Designing a nanobody against a bacterial DUF4258 protein

The target is a bacterial DUF4258 domain-containing protein, and the sequence used may be just one domain of it.

Target sequence: MAEQKELNRVKLIISEDTRHLMEKRHILDEDIQRVINYAEATGSKLLIRHTGHYLAYHRPVSVTYWVEYLPRDDGFMVYNTYSHRMEINEEVKE

Starting nanobody sequence: QVQLAETGGGLVQPGGARTLSCAASESNFKDLILGWYRQAPGKPRELVAEIDLNGGTKYGDSLKGRFTISRDNAANTVNLQMNNLAPEDTALYYCNAIRPNARSARDYWGQGTQVTVSS

The predicted pose of the binder on its target:
């Protein structure tokens, strides 16, 4: 599929510990690739000041996925990931 | 520009220990993510250890708790303590630094120091 071809451009570097976390949380490589692809294409990502890692999220359908990552020479290092179904209201103002 | 210089490599007997040190020429050393990678002949470069700005660490899958990364922000150094070394640990060990940036991150690499484990 065209989507899978685009996701294959996002190579993931995932340690065994992070892989186990993904299995426990039912998060697939594709879920992470969608977040990183979106974040890198749009610049919609945050810098976590005290670690130096990026944090990004994306809600492709009904689940919001969060990924803590960094780009590296040959892929994207994944440090943490989690998901939820709550909607993030980005237009809320005080 | 970050310049990195590794020291501490050499020949080690199986079961031995060694500390690698990496000195950085950088005024904002505390703002770097620091790490050690290694590359054995014919193999891809792999993560050994990484330490973030807050001292959080991440280790490569194959190390079995034998290696410890630490940083000394006052001395501008990052160190790798290697214990119970085995022939499979023979590799060129590279110091790595990443300068975090809101839009991109950039890797800096040392020239590497050779660790050879043989009897």
């Amino acid at each position: 599929m065209a989507e899978q071809k685009e996701l294959n451009r996002v190579k993931l570097i995932i340690s065994e510990d992070t892989r186990h976390l993904m299995e426990k949380r039912h998060i697939l490589d594709e879920d992470i690739q969608r977040v990183i692809n979106y974040a890198e294409a749009t610049g919609s990502k945050l810098l976590i000041r005290h670690t130096g890692h990026y944090l990004a999220y994306h809600r492709p359908v009904s689940v919001t996925y969060w990924v803590e990552y960094l780009p590296r020479d040959d892929g994207f290092m994944v440090y943490n990931t989690y998901s939820h179904r709550m909607e993030i209201n980005e237009e809320v103002k005080e | 520009q970050v310049q990195l210089a590794e020291t501490g490599g050499g020949l080690v007997q199986p079961g031995g220990a060694r500390t690698l040190s990496c000195a950085a020429s950088e005024s904002n050393f505390k703002d770097l993510i620091l790490g050690w990678y290694r590359q054995a002949p014919g193999k891809p470069r792999e993560l050994v250890a990484e330490i973030d700005l807050n001292g959080g660490t991440k280790y490569g899958d194959s190390l079995k708790g034998r290696f410890t990364i630490s940083r000394d922000n006052a001395a501008n150094t990052v160190n790798l303590q290697m214990n119970n070394l085995a022939p499979e640990d023979t590799a060129l060990y590279y110091c790595n630094a990443i300068r975090p940036n809101a839009r991109s991150a950039r890797d800096y690499w040392g020239q590497g120091t050779q660790v050879t484990v043989s009897s």

The site spans the target's strand residues Gly52 to Tyr54, Leu70 to Arg72, Met77 and Tyr79, together with neighboring loops and part of a helix. Below, residues belong to the binder unless marked as the target's. Numbering runs sequentially along each chain, not by an antibody scheme, and CDR1 to CDR3 are the nanobody's variable loops. Nothing here is measured: all structures and outcomes are computed predictions.

1. Problem: In CDR2, Asp52 rests against target Thr51, and Leu53 against target Thr51 and Gly52. What does D52N/L53E do? Solution: Predicted binding is greatly reduced. No reliable complex emerges, so the cause is uncertain, though a charged glutamate may be a poor substitute for leucine's nonpolar surface.

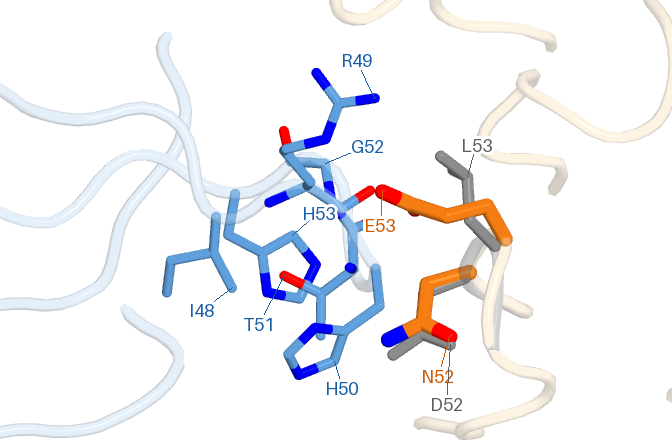
D52N/L53E is overlaid on the earlier pose near target Thr51 and Gly52, with old side chains gray, new ones orange and target residues blue. Only one of the repeated predictions is pictured each time, with dashes for its possible hydrogen bonds; the discussion ignores those that don't recur across predictions.

2. Problem: Ile33 in CDR1 touches target Gly52, while the backbones of Arg103 and Ser104 in CDR3 hydrogen-bond to target Lys45 and Tyr54, respectively. How does I33Y/R103Q/S104N fare? Solution: Predicted affinity decreases sharply. The binder cannot be placed with confidence; perhaps tyrosine is too bulky, but no change is tested alone.

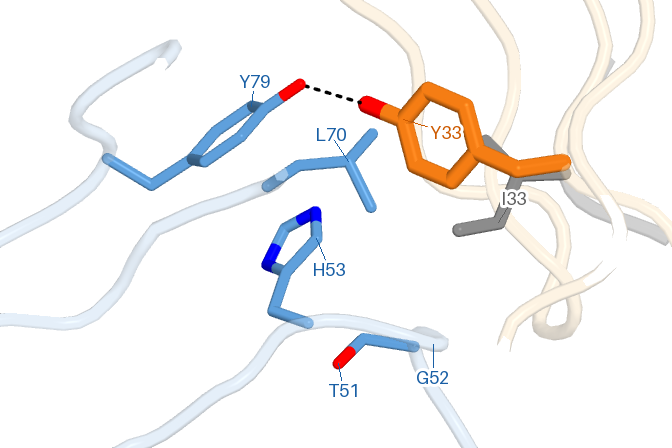
I33Y is shown with target Gly52, His53 and Leu70.

3. Problem: Ile33 touches target Gly52. Glu50 in CDR2 forms a salt bridge with target Arg72 and a hydrogen bond with target Tyr79. What follows from I33N/E50W? Solution: Predicted binding is greatly reduced, leaving no dependable pose. Tryptophan cannot keep the salt bridge, which may contribute.

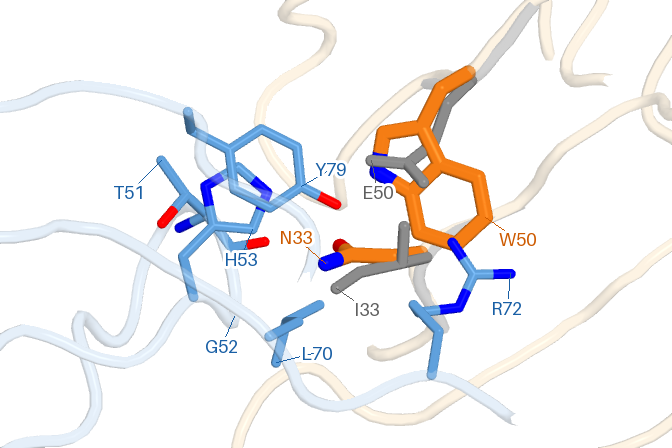
I33N/E50W is overlaid on the earlier pose near target Gly52, Arg72 and Tyr79.

4. Problem: Ile33 meets target Gly52, while Lys58 in CDR2 hydrogen-bonds to target Ser15 and leans on target Tyr79. What does I33E/K58T do? Solution: Predicted affinity decreases steeply. The arrangement of the complex is unresolved, but partly burying a charge at position 33 could be costly.

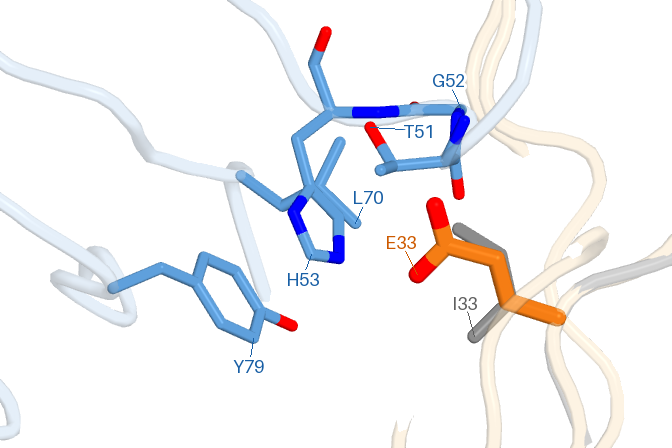
I33E is overlaid on the earlier pose near target Gly52 and Leu70.

5. Problem: Leu53 contacts target Thr51 and Gly52, and the Ser104 backbone bonds to target Tyr54. How does L53I/S104D compare? Solution: Predicted binding is reduced. Ile53 shifts to target His50 and Thr51, and Asp104 makes no lasting contact. Either the altered packing or the missing bond could be responsible.

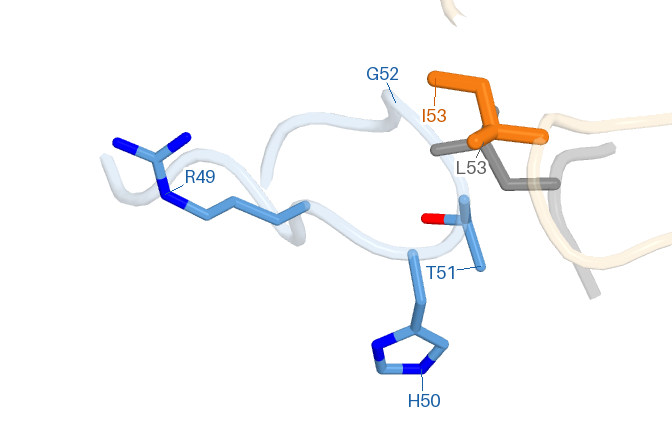
L53I is shown with target His50, Thr51 and Gly52.

6. Problem: Asn54 in CDR2 lies against target His50, bonding backbone to backbone, and the backbone of Asn101 in CDR3 bonds to target Tyr54. What does N54S/N101L do? Solution: Predicted binding is improved, and this replaces the start as the best design so far. Both backbone bonds survive, and Ser54 adds a hydrogen bond to the backbone of target His50. That may help, although Leu101 could also contribute.

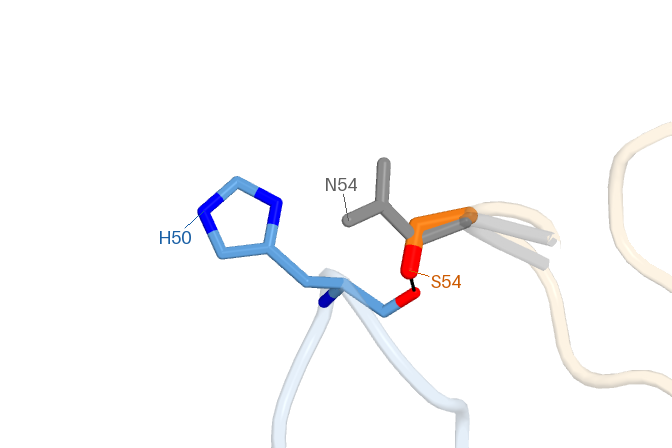
N54S is shown beside target His50.

7. Problem: Ile98 in CDR3 sits against target Leu70 and Arg72, and the Leu101 backbone bonds to target Tyr54. What is the effect of I98L/L101V? Solution: Predicted affinity decreases. Both positions keep their partners, so the contacts do not explain the loss.

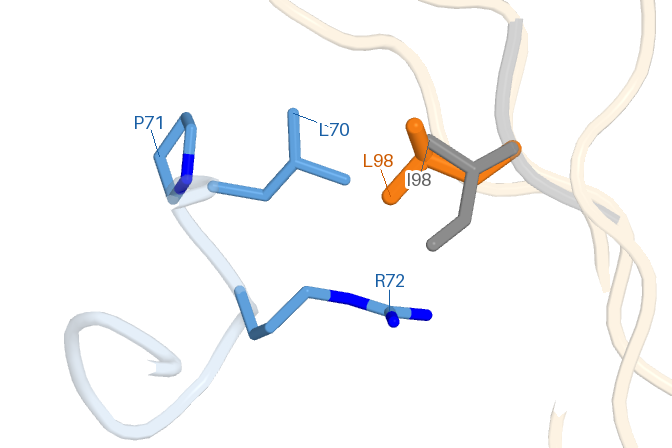
I98L is shown with target Leu70, Pro71 and Arg72.

8. Problem: In CDR3, Ile98 touches target Leu70 and Arg72, and Ala105 touches target Pro71. How does I98V/A105V fare? Solution: Predicted affinity increases, and both changes are carried forward. Val98 keeps target Arg72, Val105 takes over target Leu70, and Leu101 reaches target Leu47. Three CDR3 backbone hydrogen bonds disappear, so better nonpolar packing may outweigh them.

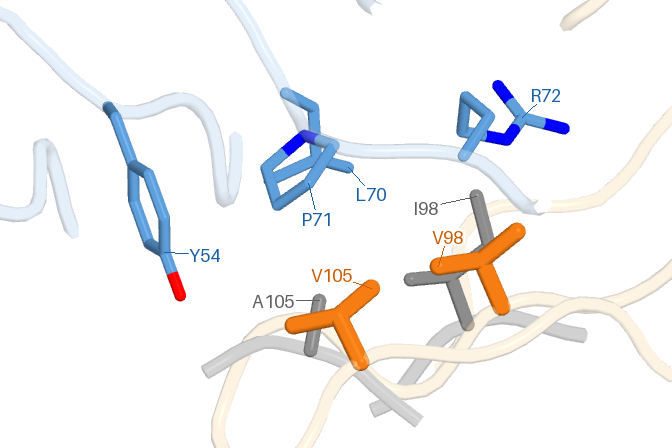
I98V/A105V is shown with target Leu70, Pro71 and Arg72.

9. Problem: Glu50 engages target Arg72 and Tyr79, and Leu53 covers target Thr51 and Gly52. What follows from E50N/L53F? Solution: Predicted binding is greatly reduced, and the binder has no trustworthy placement. Loss of the charge pair or crowding by phenylalanine may be the cause.

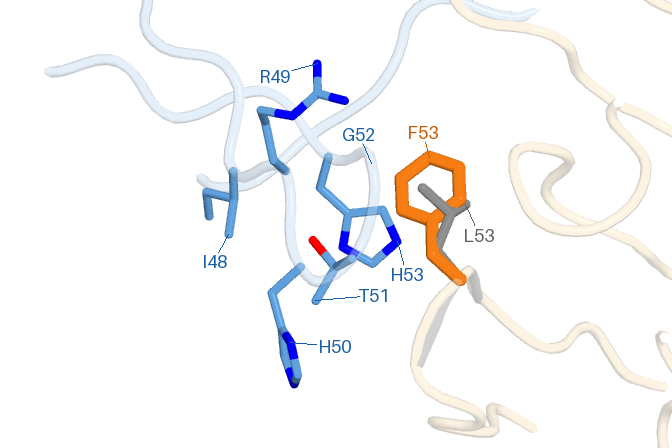
L53F is overlaid on the earlier pose near target Thr51 and Gly52.

10. Problem: Ser54 hydrogen-bonds to target His50. Lys58 bonds to target Ser15 and Thr18 and touches target Tyr79. Asp107 in CDR3 forms a salt bridge with target Arg72 and contacts target Asp73. What does S54G/K58Y/D107E do? Solution: Predicted binding is improved, and all three changes enter the best design so far. Gly54 keeps the backbone pairing, Glu107 keeps the salt bridge, and Tyr58 settles against target His53, Met77 and Tyr79. The backbones of Leu53, Leu101 and Arg103 also gain bonds. A ring plausibly suits this aromatic and nonpolar patch, though this trial does not isolate it.

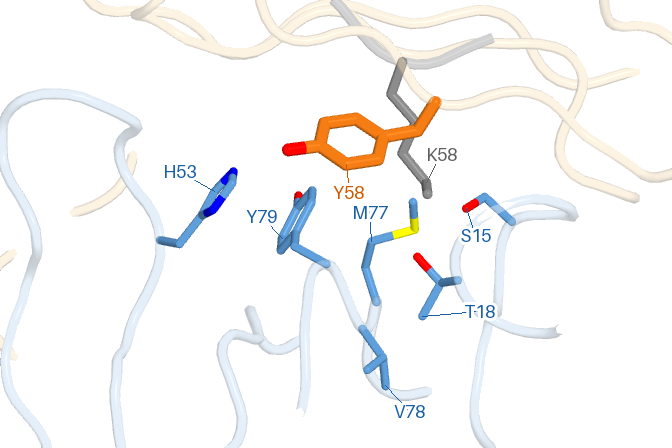
K58Y is shown with target Ser15, His53, Met77 and Tyr79.

11. Problem: Gly54 pairs with the backbone of target His50, and Pro100 in CDR3 rests on target Gly52 and Leu70. How does G54V/P100F compare? Solution: Predicted affinity decreases sharply. No convincing pose is found. Branched valine may strain CDR2, or phenylalanine may not fit in proline's space.

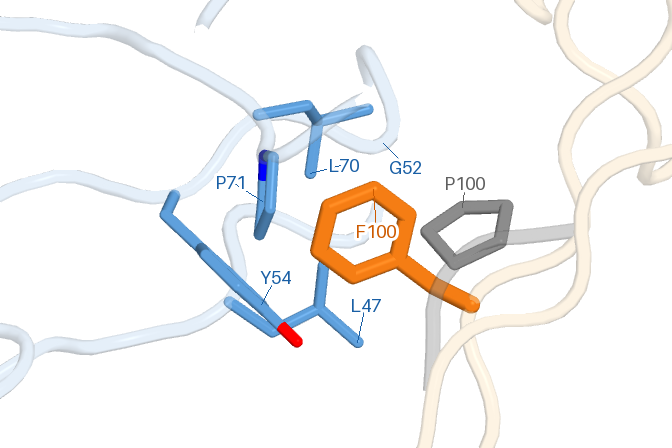
P100F is overlaid on the earlier pose near target Gly52, Tyr54 and Leu70.

12. Problem: Gly54 bonds to target His50, and Tyr58 lies against target His53, Met77 and Tyr79. What does G54N/Y58K do? Solution: Predicted binding is reduced. Asn54 keeps the backbone bond, while Lys58 bonds to target Ser15 and retains only target Tyr79 from the ring's patch. The binder's framework Leu47 also loses target Ile13, Ser15 and Met77, so diminished packing is a likely reason.

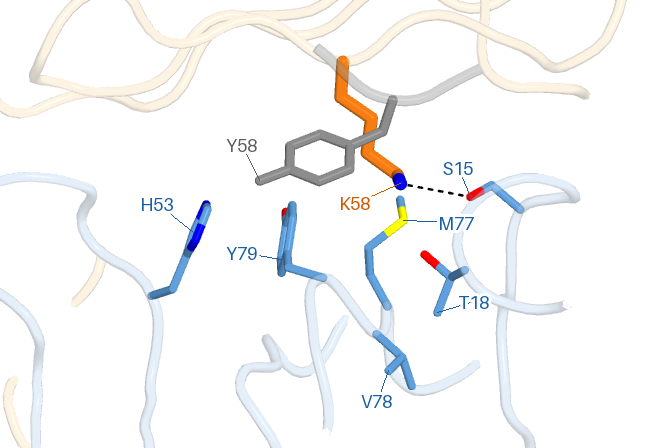
Y58K is shown with target Ser15, His53, Met77 and Tyr79.

13. Problem: In CDR2, Asp52 now touches target Thr51 and hydrogen-bonds to target His53, while Tyr59 pairs backbones with target Glu16. What follows from D52P/Y59F? Solution: Predicted affinity decreases. Pro52 keeps only target Thr51, and Phe59 has no persistent contact. Either lost hydrogen bond could matter.

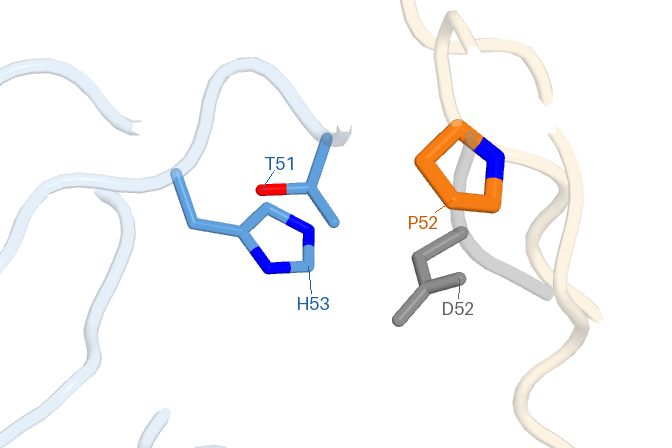
D52P is shown with target Thr51 and His53.

14. Problem: Asp52 contacts target Thr51 and His53, the Ser104 backbone bonds to target Tyr54, and Val105 now touches target Pro71. How does D52L/S104F/V105F fare? Solution: Predicted binding is greatly reduced. Phe104 keeps the backbone bond and Phe105 adds contact with target Arg72, but Leu52 cannot hydrogen-bond to target His53, and binder Leu47 loses its packing. The added bulk apparently fails to compensate.

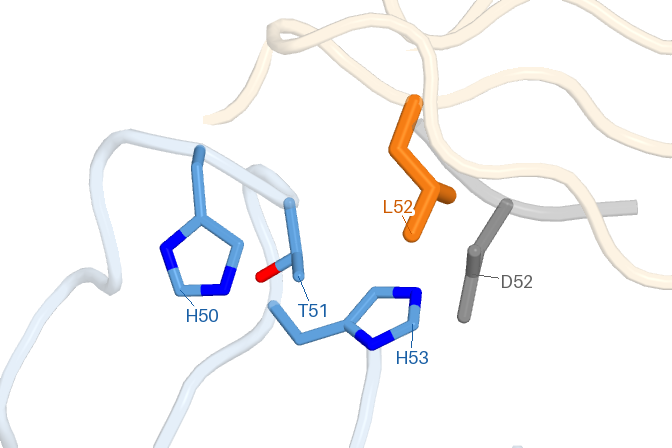
D52L is shown with target His50, Thr51 and His53.

15. Problem: Gly54 bonds to target His50, and Tyr58 contacts target His53, Met77 and Tyr79. What does G54N/Y58F do? Solution: Predicted binding is essentially unchanged, and the changes are not kept. Asn54 preserves the backbone bond, and Phe58 still meets target His53 and Tyr79. This variant differs from that of trial 12 only at position 58, suggesting that the ring matters more than its hydroxyl.

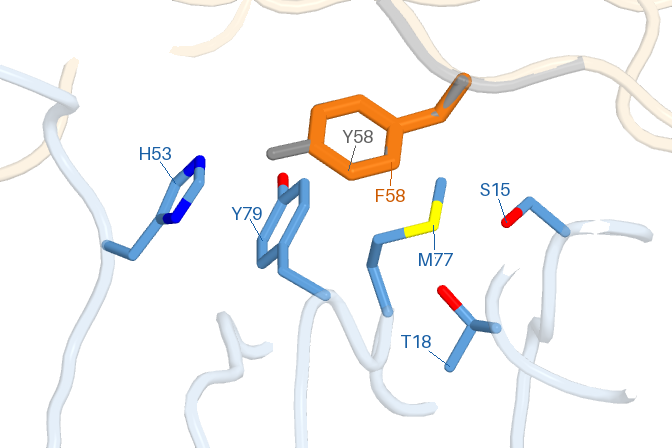
Y58F is shown with target His53, Met77 and Tyr79.

16. Problem: In CDR3, the Leu101 backbone bonds to target Tyr54, and Ala102 only grazes target Leu47 and Tyr54. What is the effect of L101N/A102S? Solution: Predicted affinity is about the same, so the best design so far stands. Asn101 keeps the bond and Ser102 remains peripheral, though Tyr58 loses target Met77. Contact through the backbone probably makes position 101 tolerant of this swap.

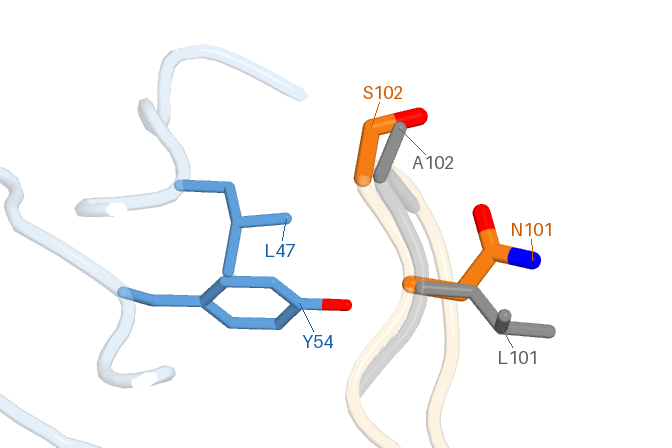
L101N/A102S is shown with target Leu47 and Tyr54.

17. Problem: Ile33 touches target Gly52, and Asp52 contacts target Thr51 and His53. How does I33L/D52N compare? Solution: Predicted binding is greatly reduced. Leu33 moves to target Leu70, Asn52 loses target His53, and Leu53 loses its backbone bond to target Thr51. Even similar side chains seem to disturb the fit here.

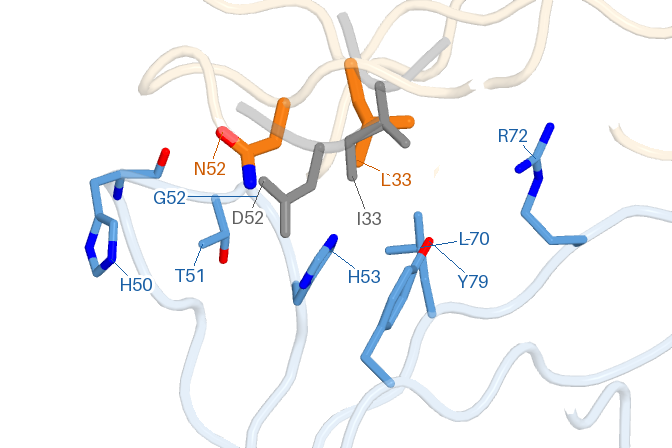
I33L/D52N is shown with target Thr51, Gly52, His53 and Leu70.

18. Problem: Asp52 hydrogen-bonds to target His53, while Leu53 pairs backbones with target Thr51 and touches target Gly52. What does D52V/L53G do? Solution: Predicted affinity decreases. Val52 meets only target Thr51, Gly53 hardly reaches the target, and binder Leu47 loses its packing. CDR2 probably sits less snugly.

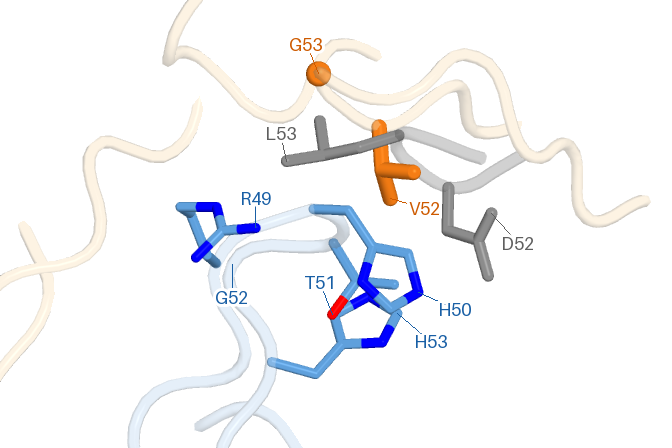
D52V/L53G is shown with target Thr51, Gly52 and His53.

19. Problem: Asp52 contacts target Thr51 and His53, and Val98 leans on target Arg72. What follows from D52T/V98Q? Solution: Predicted binding is greatly reduced. Gln98 hydrogen-bonds to target Arg72 and Glu50 to target His53, but Thr52 keeps only target Thr51, and binder Leu47 disengages. The new polar bonds seem a poor exchange for the lost contacts.

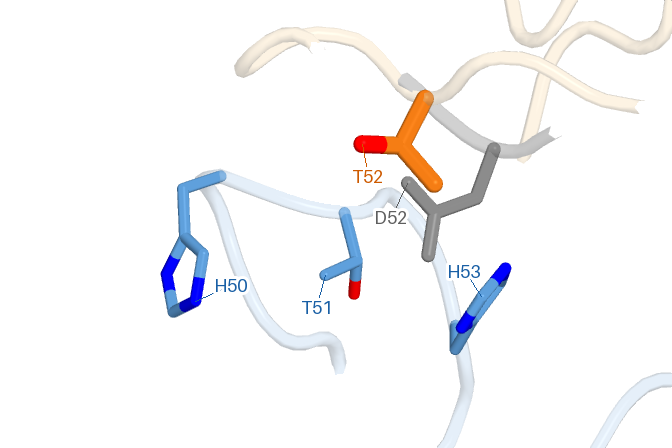
D52T is shown with target His50, Thr51 and His53.

The overall best design comes from trial 10 and carries N54G/K58Y/I98V/N101L/A105V/D107E relative to the start. Its predicted binding is greatly improved, and its interface is modelled with confidence.

Final sequence: QVQLAETGGGLVQPGGARTLSCAASESNFKDLILGWYRQAPGKPRELVAEIDLGGGTYYGDSLKGRFTISRDNAANTVNLQMNNLAPEDTALYYCNAVRPLARSVREYWGQGTQVTVSS

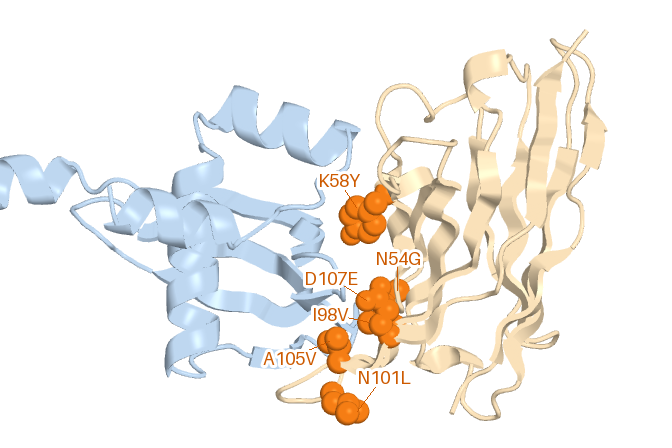
The final complex shows the target in pale blue and the binder in pale orange, with side chains that differ from the start as orange spheres.

The predictions favor an aromatic ring at binder position 58, facing target His53 and Tyr79, with framework Leu47 covering target Ile13, Ser15 and Met77. They favor acidic residues at 50 and 107 around target Arg72, and Asp52 bonded to target His53. Ile33, Leu53 and Pro100 supply nonpolar packing around target Gly52, while valines at 98 and 105 are favored as a pair. Positions 54 and 101 bond through their backbones and allow some variety: glycine, serine or asparagine at 54, and leucine or asparagine at 101.

The predictions argue against lysine at 58 and against replacing Ile33, Glu50, Asp52, Leu53 or Pro100. Those five residues are only ever changed alongside others, so their individual importance remains an inference.